The binder covers a largely hydrophobic patch on a flavodoxin-like domain-containing protein from Rhodococcus. The patch consists of a short helix, which exposes a phenylalanine and several valines with charged residues among them, and the loops beside it.

Target sequence: MKTLVTAASRHGSTSEIADFLAKSLRESGMDADRRHPDDVLELTEYDTIVLGSAIYMGHWMKDAEEFTKRFSDALRLRQVWLFSSGPIGSGESTTGVPSDIATLMEKTGAVEHKSFAGKLDREGLGFGERVAVRVVHAPEGDFRDWASVRSWAESILGTARTTRHFESEETS

Starting design, a 63-residue minibinder: MTEEERREALFKKRKKEFWPIIRKEVKKLGLELTAELAMELYGIFVSIFNSYMAYEKRKRERQ

Folding the sequences together gives this model.
């Protein structure tokens, strides 16, 4: 049972969420690889895929979108978990969900998509983002909800353990 | 006044501030504010506004 944790990031915030997820899974005894989408050549060794991306202008990063196109059939054969991150808030807001989420879920056969709050750091912002931050009066800061990320990792682990138990019973 | 009514009022206020600032900043760059560019920049504004409001709500609920 091996898990791939892969994520595309614009400013590093989403990559750090992926690192945290991989670390959490490993600490619970799961065999987890942490890789960038462009560094993945095949999915053959993985039973579970955790795929994430920063959201920019309502869409996943190009690298993550290309990953889903490249591996669509292989992803559908595996247990897939999706997440999004960036300045877009977690869970409650439609802006925390890519505009094509239904297509992404269909292409990958994902169990779930989860949104996480991101990091607001002016040095990593483009022109429109800088103006928007000023207008909104949002302070710079790290808005990530690590408790929420940990809770989600626990959900992934719980599902993986249930699948392993079920498969053992069927072979006995 | 409900929380949703407060949020909507604040959004309208920030939206009124947003457009003059964006027009000025786009002009400084020597760019034309086309409908496509305006929609793109508005999407960024909405996203950041919603992210910040969601963060503030979570922070209040954890107290």
């Amino acid at each position: 049972m091996k898990t791939l944790v892969t994520a595309a990031s614009r400013h590093g915030s989403t990559s750090e969420i992926a690192d945290f997820l991989a670390k959490s899974l490993r600490e619970s005894g799961m065999d987890a690889d942490r890789r960038h989408p462009d560094d993945v050549l095949e999915l053959t060794e993985y039973d579970t895929i955790v795929l994430g991306s920063a959201i920019y202008m309502g869409h996943w990063m190009k690298d993550a979108e290309e990953f889903t196109k490249r591996f669509s059939d292989a992803l559908r054969l595996r247990q897939v978990w999706l997440f999004s991150s960036g300045p877009i808030g977690s869970g409650e807001s439609t802006t925390g969900v890519p505009s094509d989420i239904a297509t992404l879920m269909e292409k990958t056969g994902a169990v779930e998509h989860k949104s996480f709050a991101g990091k607001l750091d002016r040095e990593g912002l483009g022109f429109g983002e800088r103006v928007a931050v000023r207008v909104v009066h949002a302070p710079e800061g790290d808005f990530r909800d690590w408790a929420s990320v940990r809770s989600w990792a626990e959900s992934i682990l719980g599902t993986a353990r249930t699948t392993r138990h079920f498969e053992s019973e069927e072979t006995s | 006044m409900t929380e949703e009514e407060r949020r909507e009022a604040l959004f309208k206020k920030r939206k009124k501030e947003f457009w003059p600032i964006i027009r000025k900043e786009v002009k400084k760059l020597g760019l034309e504010l086309t409908a496509e560019l305006a929609m793109e920049l508005y999407g960024i504004f909405v996203s950041i506004f919603n992210s910040y409001m969601a963060y503030e709500k979570r922070k209040r609920e954890r107290q």

At the start, the binder's first helix lies along target Phe127, Val131, Arg134 and Val135. Its second helix shares this surface and extends over the target loops around Met57, Pro87 and Phe143. The structures are models, and every verdict on binding is predicted from the modeled interface, not measured. Each trial makes one substitution in the running best, and only favored substitutions are carried forward.

Trial 1 makes E25D in the first helix, and the calculation is indifferent to it. Binder Glu25 lies against target Phe127 and Val131 and forms a salt bridge with Arg134. The shorter aspartate loses Val131 but keeps the other partners, which may be why little changes. The starting design remains the running best.

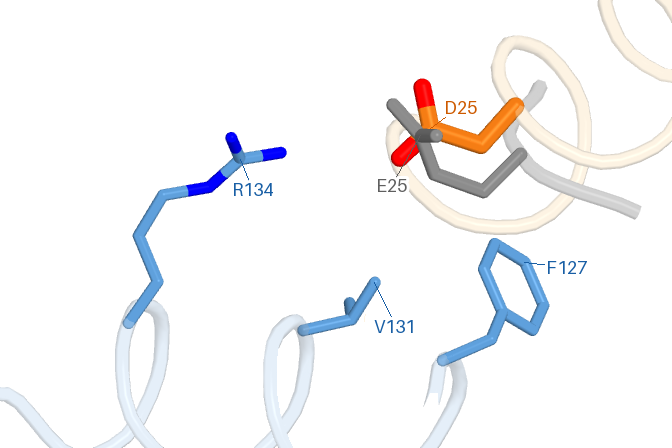
E25D, with the old side chain in gray, the new one in orange, and target Phe127, Val131 and Arg134 in blue. Only one of the repeated predictions is pictured each time, with dashes for its possible hydrogen bonds; the text follows the consensus of the predictions, so the two can differ.

Trial 2, F49Q in the second helix, is disfavored by the calculation. Binder Phe49 rests on target Val136, whereas the glutamine variant cannot be placed reliably on the target. A polar amide is plausibly a poor replacement for a ring beside a valine, but there are no new contacts to confirm this.

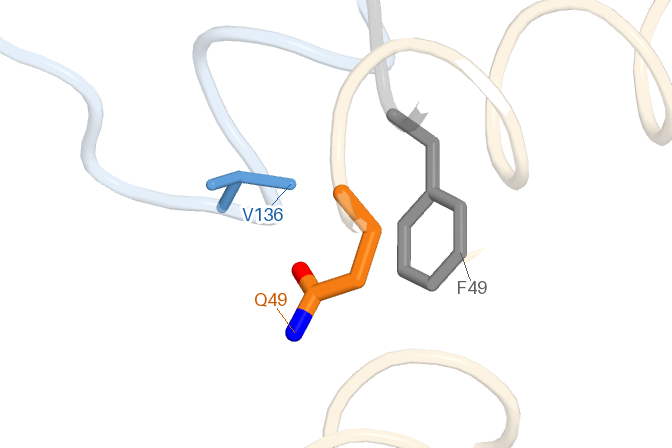
The F49Q substitution beside target Val136.

In trial 3, R14I in the first helix, the calculation disfavors the substitution. Binder Arg14 contacts target Val135 and His137, hydrogen bonding to the histidine and to the valine's backbone. An isoleucine side chain cannot make such bonds. That is a possible cause, though the variant's modeled position is too uncertain to read.

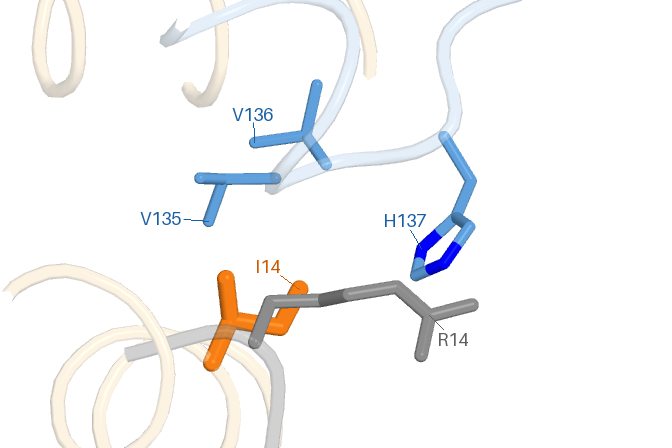
R14I with target Val135, Val136 and His137.

Trial 4 places E17T one turn along the same helix and comes out about even. Binder Glu17 only grazes target Val135 and His137, and threonine just brushes Val135. A side chain so loosely engaged seems to have little to lose.

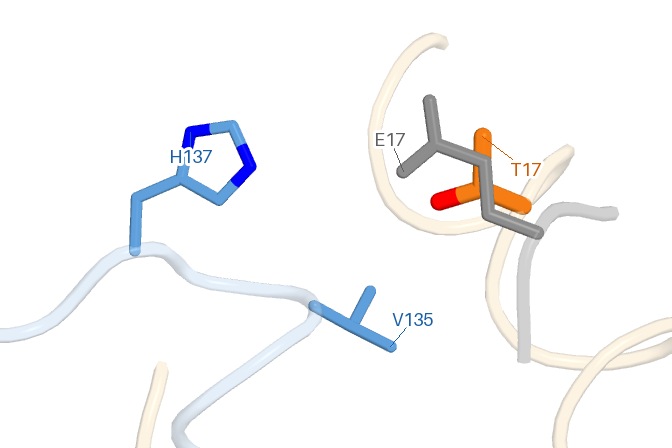
E17T near target Val135 and His137.

Trial 5, I21E in the first helix, is favored by the calculation. Binder Ile21 makes a hydrophobic contact with target Val135, while glutamate forms a salt bridge with Arg134. The surroundings adjust too: binder Phe18 moves from target Val135 to Val131 and Ala132, and binder Leu31 reaches target Phe127, while binder Arg14 and Glu25 ease away from target His137 and Val131, respectively. The charge pair is the likely benefit, perhaps helped by this resettling. Glu21 enters the running best.

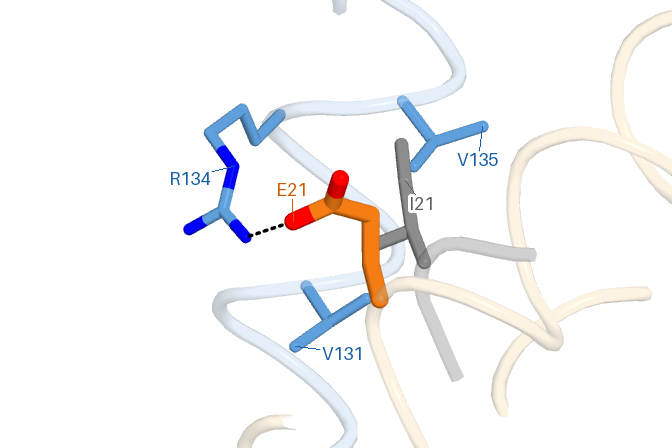
I21E alongside target Val131, Arg134 and Val135.

Trial 6 adds a hydroxyl in the first helix with F18Y, and the calculation shows no real preference. Both rings sit on target Val131 and Ala132, and tyrosine also hydrogen bonds to the backbone of Gly128. Some contacts appear elsewhere, while binder Phe45 leaves target Val136. The new bond may only repay the cost of taking a hydroxyl out of water. Phe18 stays.

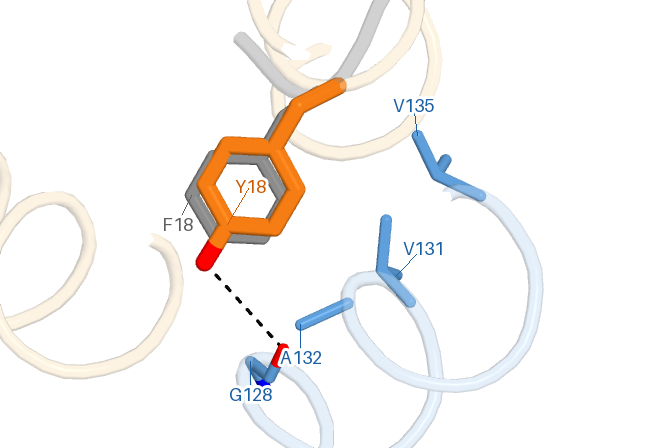
F18Y among target Gly128, Val131, Ala132 and Val135.

A54Y, late in the second helix, is trial 7 and is neither favored nor disfavored. Binder Ala54 scarcely reaches target Gly89, and the much larger tyrosine extends to Ser93. Laying a ring against a small polar residue probably buries little hydrophobic surface, and the alanine is retained.

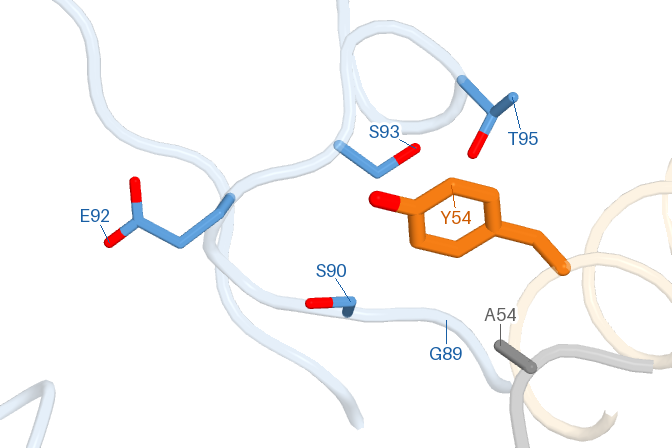
A54Y with target Gly89, Ser90, Glu92, Ser93 and Thr95.

Trial 8 changes the next residue, Y55L, with a neutral result. Binder Tyr55 leans on target Pro139 and Phe143. Leucine keeps only Phe143, while binder Arg58 gains a salt bridge with target Asp145. A sizeable aliphatic side chain appears adequate in this setting, although the new charge pair could be masking a loss. The running best keeps Tyr55.

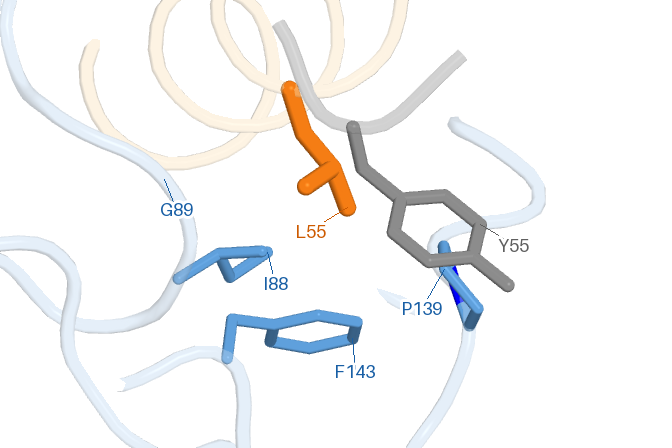
Y55L facing target Ile88, Gly89, Pro139 and Phe143.

Trial 9 makes E25V, which the calculation rates level with the running best. In this design binder Glu25 touches only target Phe127, and valine does the same. With binder Glu21 now pairing with target Arg134, the charge at position 25 looks dispensable.

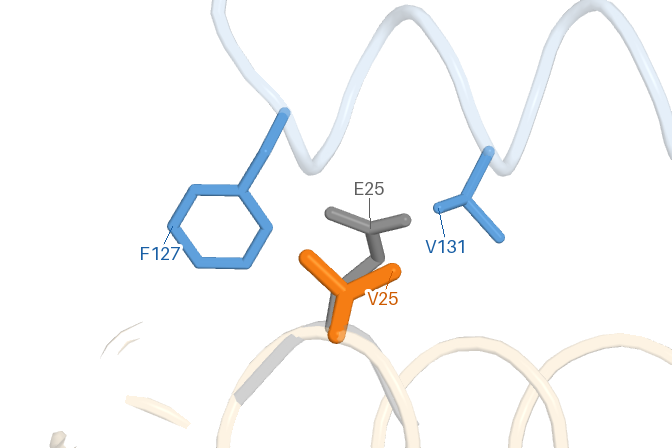
E25V near target Phe127 and Val131, with the old binder superimposed on the new pose.

Trial 10 reverses a charge with E17K and leaves the prediction essentially unchanged. Lysine settles against target Val135, which the glutamate only skims. Acidic, basic and small polar residues have now fared alike at binder position 17, as would be expected at the rim of an interface.

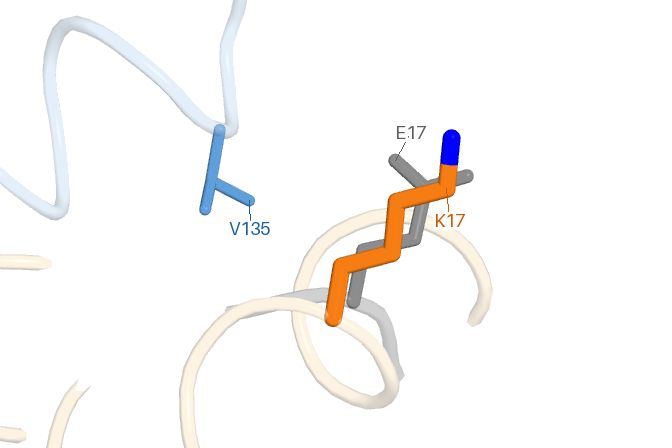
E17K next to target Val135.

Trial 11 is E21Y, and the calculation disfavors it. Tyrosine spreads over target Val131, Arg134 and Val135, replacing the salt bridge to Arg134 with a hydrogen bond. Binder Arg14 gains contacts, but binder Phe18 slips back to target Val135 and binder Leu31 loses target Phe127. Both isoleucine and tyrosine trail glutamate here, suggesting that a complementary charge is worth more than added contact area. Glu21 stays.

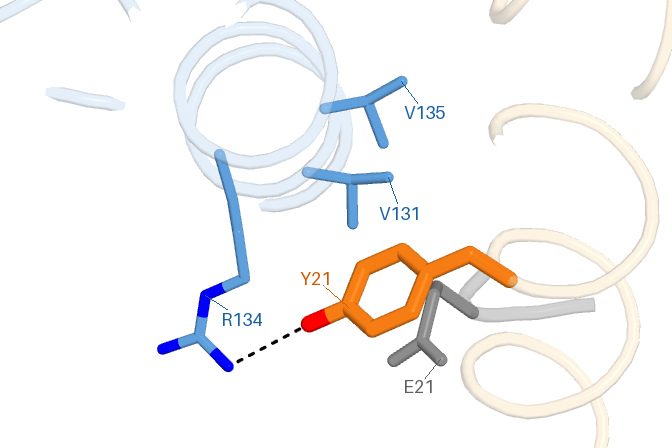
E21Y with target Val131, Arg134 and Val135.

Trial 12, I48Y in the middle of the second helix, is favored. Binder Ile48 sits between target Pro87, in a loop, and the helix residues Ala132, Val133 and Val136. Tyrosine gives up Val136, keeps the rest, and both lies against and hydrogen bonds to target Glu129. Binder Tyr55 also gains target Ile88. A ring with a polar tip seems well suited to a hydrophobic hollow with an acid at its edge. Tyr48 is carried forward with Glu21.

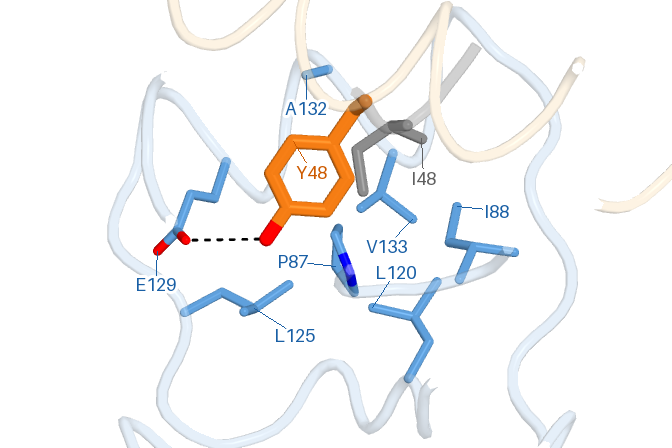
I48Y surrounded by target Pro87, Ile88, Leu120, Leu125, Glu129, Ala132 and Val133.

In trial 13, L29R at the end of the first helix, the calculation favors the substitution. Leucine and arginine both lie against target Phe127, and the arginine also comes close to target Arg130, a like charge that would ordinarily repel it. Arginine can interact well with aromatic rings, but the contacts do not explain the gain. Arg29 joins the running best.

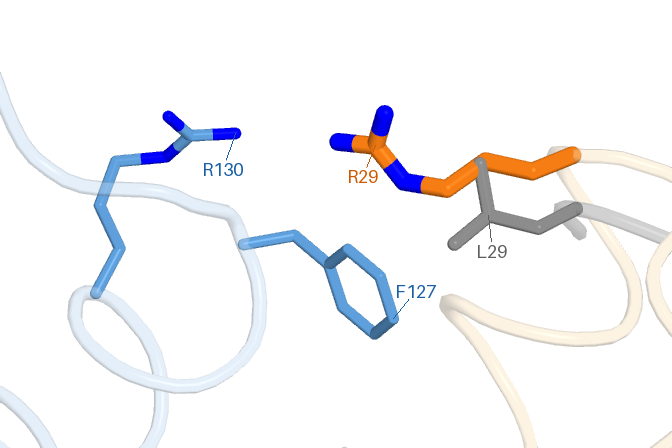
L29R beside target Phe127 and Arg130.

Trial 14 makes Y55V, which is disfavored. Binder Tyr55 now spans target Ile88 and Phe143, and valine reaches only Phe143. Since leucine is tolerated in trial 8, valine may be too short, or its beta-branched shape may suit the helix less. The comparison is imperfect, because the leucine trial precedes the Ile88 contact.

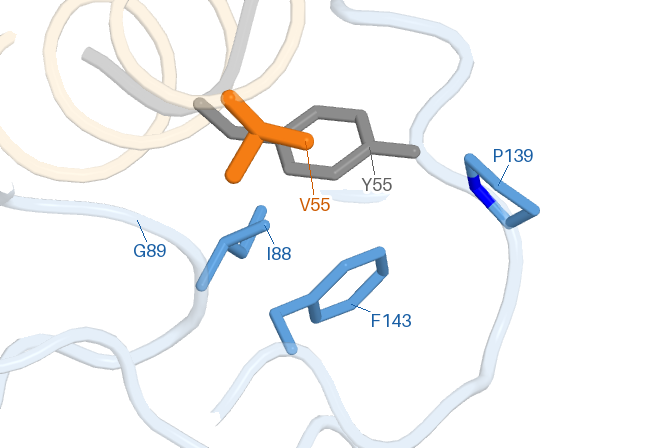
Y55V with target Ile88, Gly89, Pro139 and Phe143.

Trial 15 restores a starting residue with Y48I and is disfavored by the calculation. In the running best, binder Tyr48 touches target Tyr56, Pro87, Ile88, Glu129, Ala132 and Val133, with its hydrogen bond to Glu129. Isoleucine meets only Ala132, Val133 and Val136. Hydrogen bonds to the target backbone also disappear, from binder Ser47 to Met57 and from binder Ser51 to Ile88 and Gly89. The tyrosine, which stays, thus appears to help seat its neighbors against the loops.

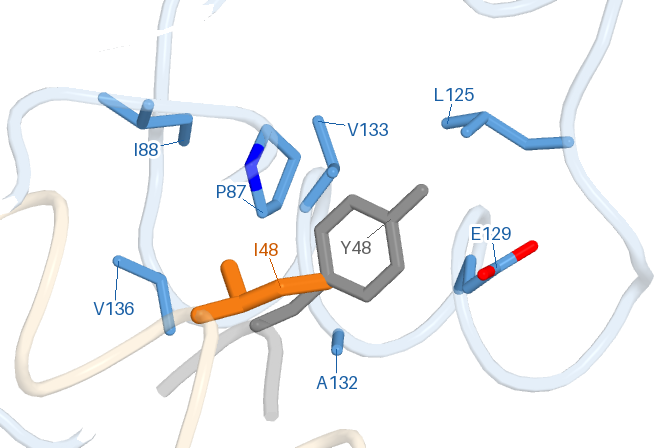
Y48I amid target Pro87, Ile88, Leu125, Glu129, Ala132, Val133 and Val136.

Trial 16 introduces Y55D, and the calculation strongly disfavors it. Aspartate loses the tyrosine's hold on target Ile88 and Phe143 and makes only glancing contact with Ile88, Gly89 and Pro139. Binder Ser51 loses its hydrogen bonding to target Gly89, and binder Tyr52 trades target Ala138 for His137. A short, charged side chain probably leaves this hydrophobic surface uncovered and is itself costly to desolvate. Tyr55 remains.

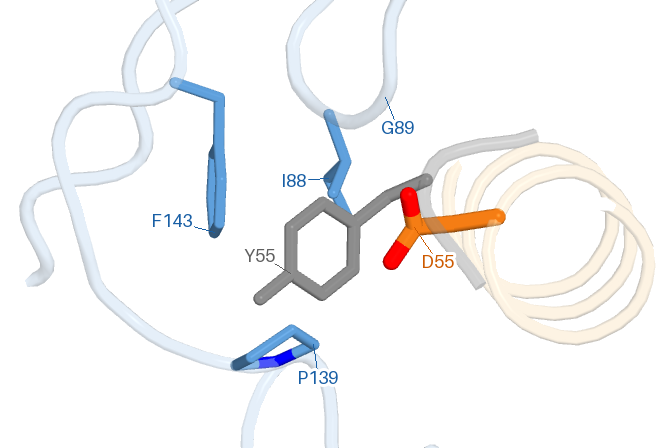
Y55D near target Ile88, Gly89, Pro139 and Phe143.

Trial 17 adds a methyl group in the second helix with S47T, a change the calculation favors. Threonine preserves the serine's hydrogen bond to the backbone of target Met57 and also nestles against Tyr56 and Pro87. Adding nonpolar contact without giving up the polar one seems to outweigh the loss of binder Phe45's contact with target Val136. Thr47 becomes part of the running best.

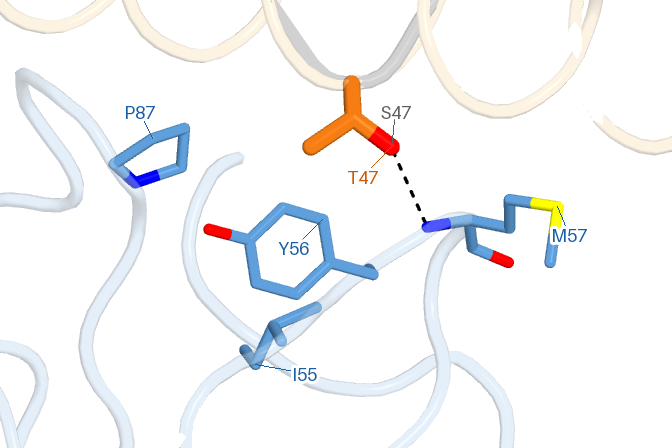
S47T with target Ile55, Tyr56, Met57 and Pro87.

Trial 18, F18M, makes no appreciable difference to the calculation. Methionine lies on target Val135 instead of Val131 and Ala132. Binder Arg14 gains a hydrogen bond to target His137 and binder Phe45 regains target Val136, while binder Glu17 and Ile22 lose target Val135 and Phe127, respectively. These exchanges apparently cancel, and Phe18 is kept.

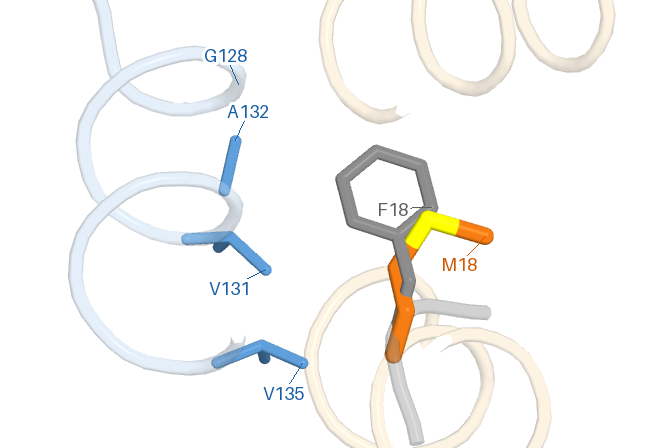
F18M among target Gly128, Val131, Ala132 and Val135.

The best design overall comes from trial 17 and carries I21E, L29R, S47T and I48Y. The calculation favors it over the starting design by a wide margin, and its interface is predicted with confidence.

Final design: MTEEERREALFKKRKKEFWPEIRKEVKKRGLELTAELAMELYGIFVTYFNSYMAYEKRKRERQ

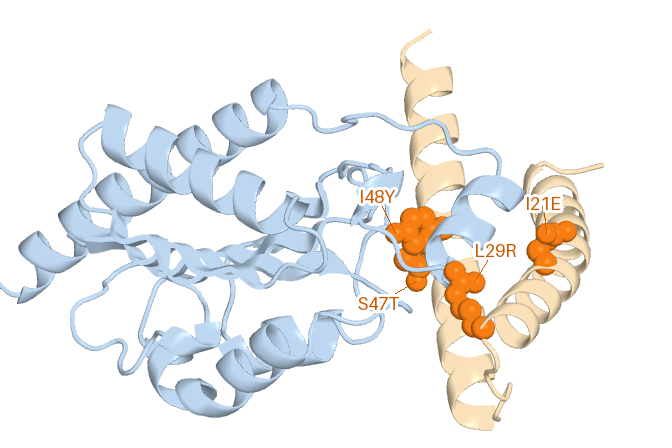
The whole final complex, with the target in pale blue, the binder in pale orange and the side chains that differ from the start as orange spheres.

Along the target's helix, the predictions favor hydrophobic cover edged with specific polar partners. Binder Ile22, Val26, Leu31 and Leu41 gather around target Phe127, although no trial varies them, and arginine is preferred to leucine beside them at position 29 for unclear reasons. Binder position 21 does best with glutamate facing target Arg134. Binder Arg14, hydrogen bonded to the backbone of target Val135, and binder Phe49, on target Val136, are each preferred to the one alternative tried.

Toward the target's loops, the predictions favor tyrosine at binder position 48, bridging loops and helix and bonding to target Glu129. They also favor threonine at 47, which combines a backbone hydrogen bond with nonpolar contact, and a large hydrophobic side chain at 55 against target Ile88 and Phe143. Binder Ser51 ties this region to the target backbone, and binder Tyr52 covers target Val136, Ala138 and Pro139.

Binder positions 17, 18, 25 and 54 accept the substitutions tried without predicted gain. The changes to avoid, according to the predictions, are removing the charge at 14 or 21, making 49 polar, shrinking 48 to isoleucine or 55 to valine, and above all placing aspartate at 55.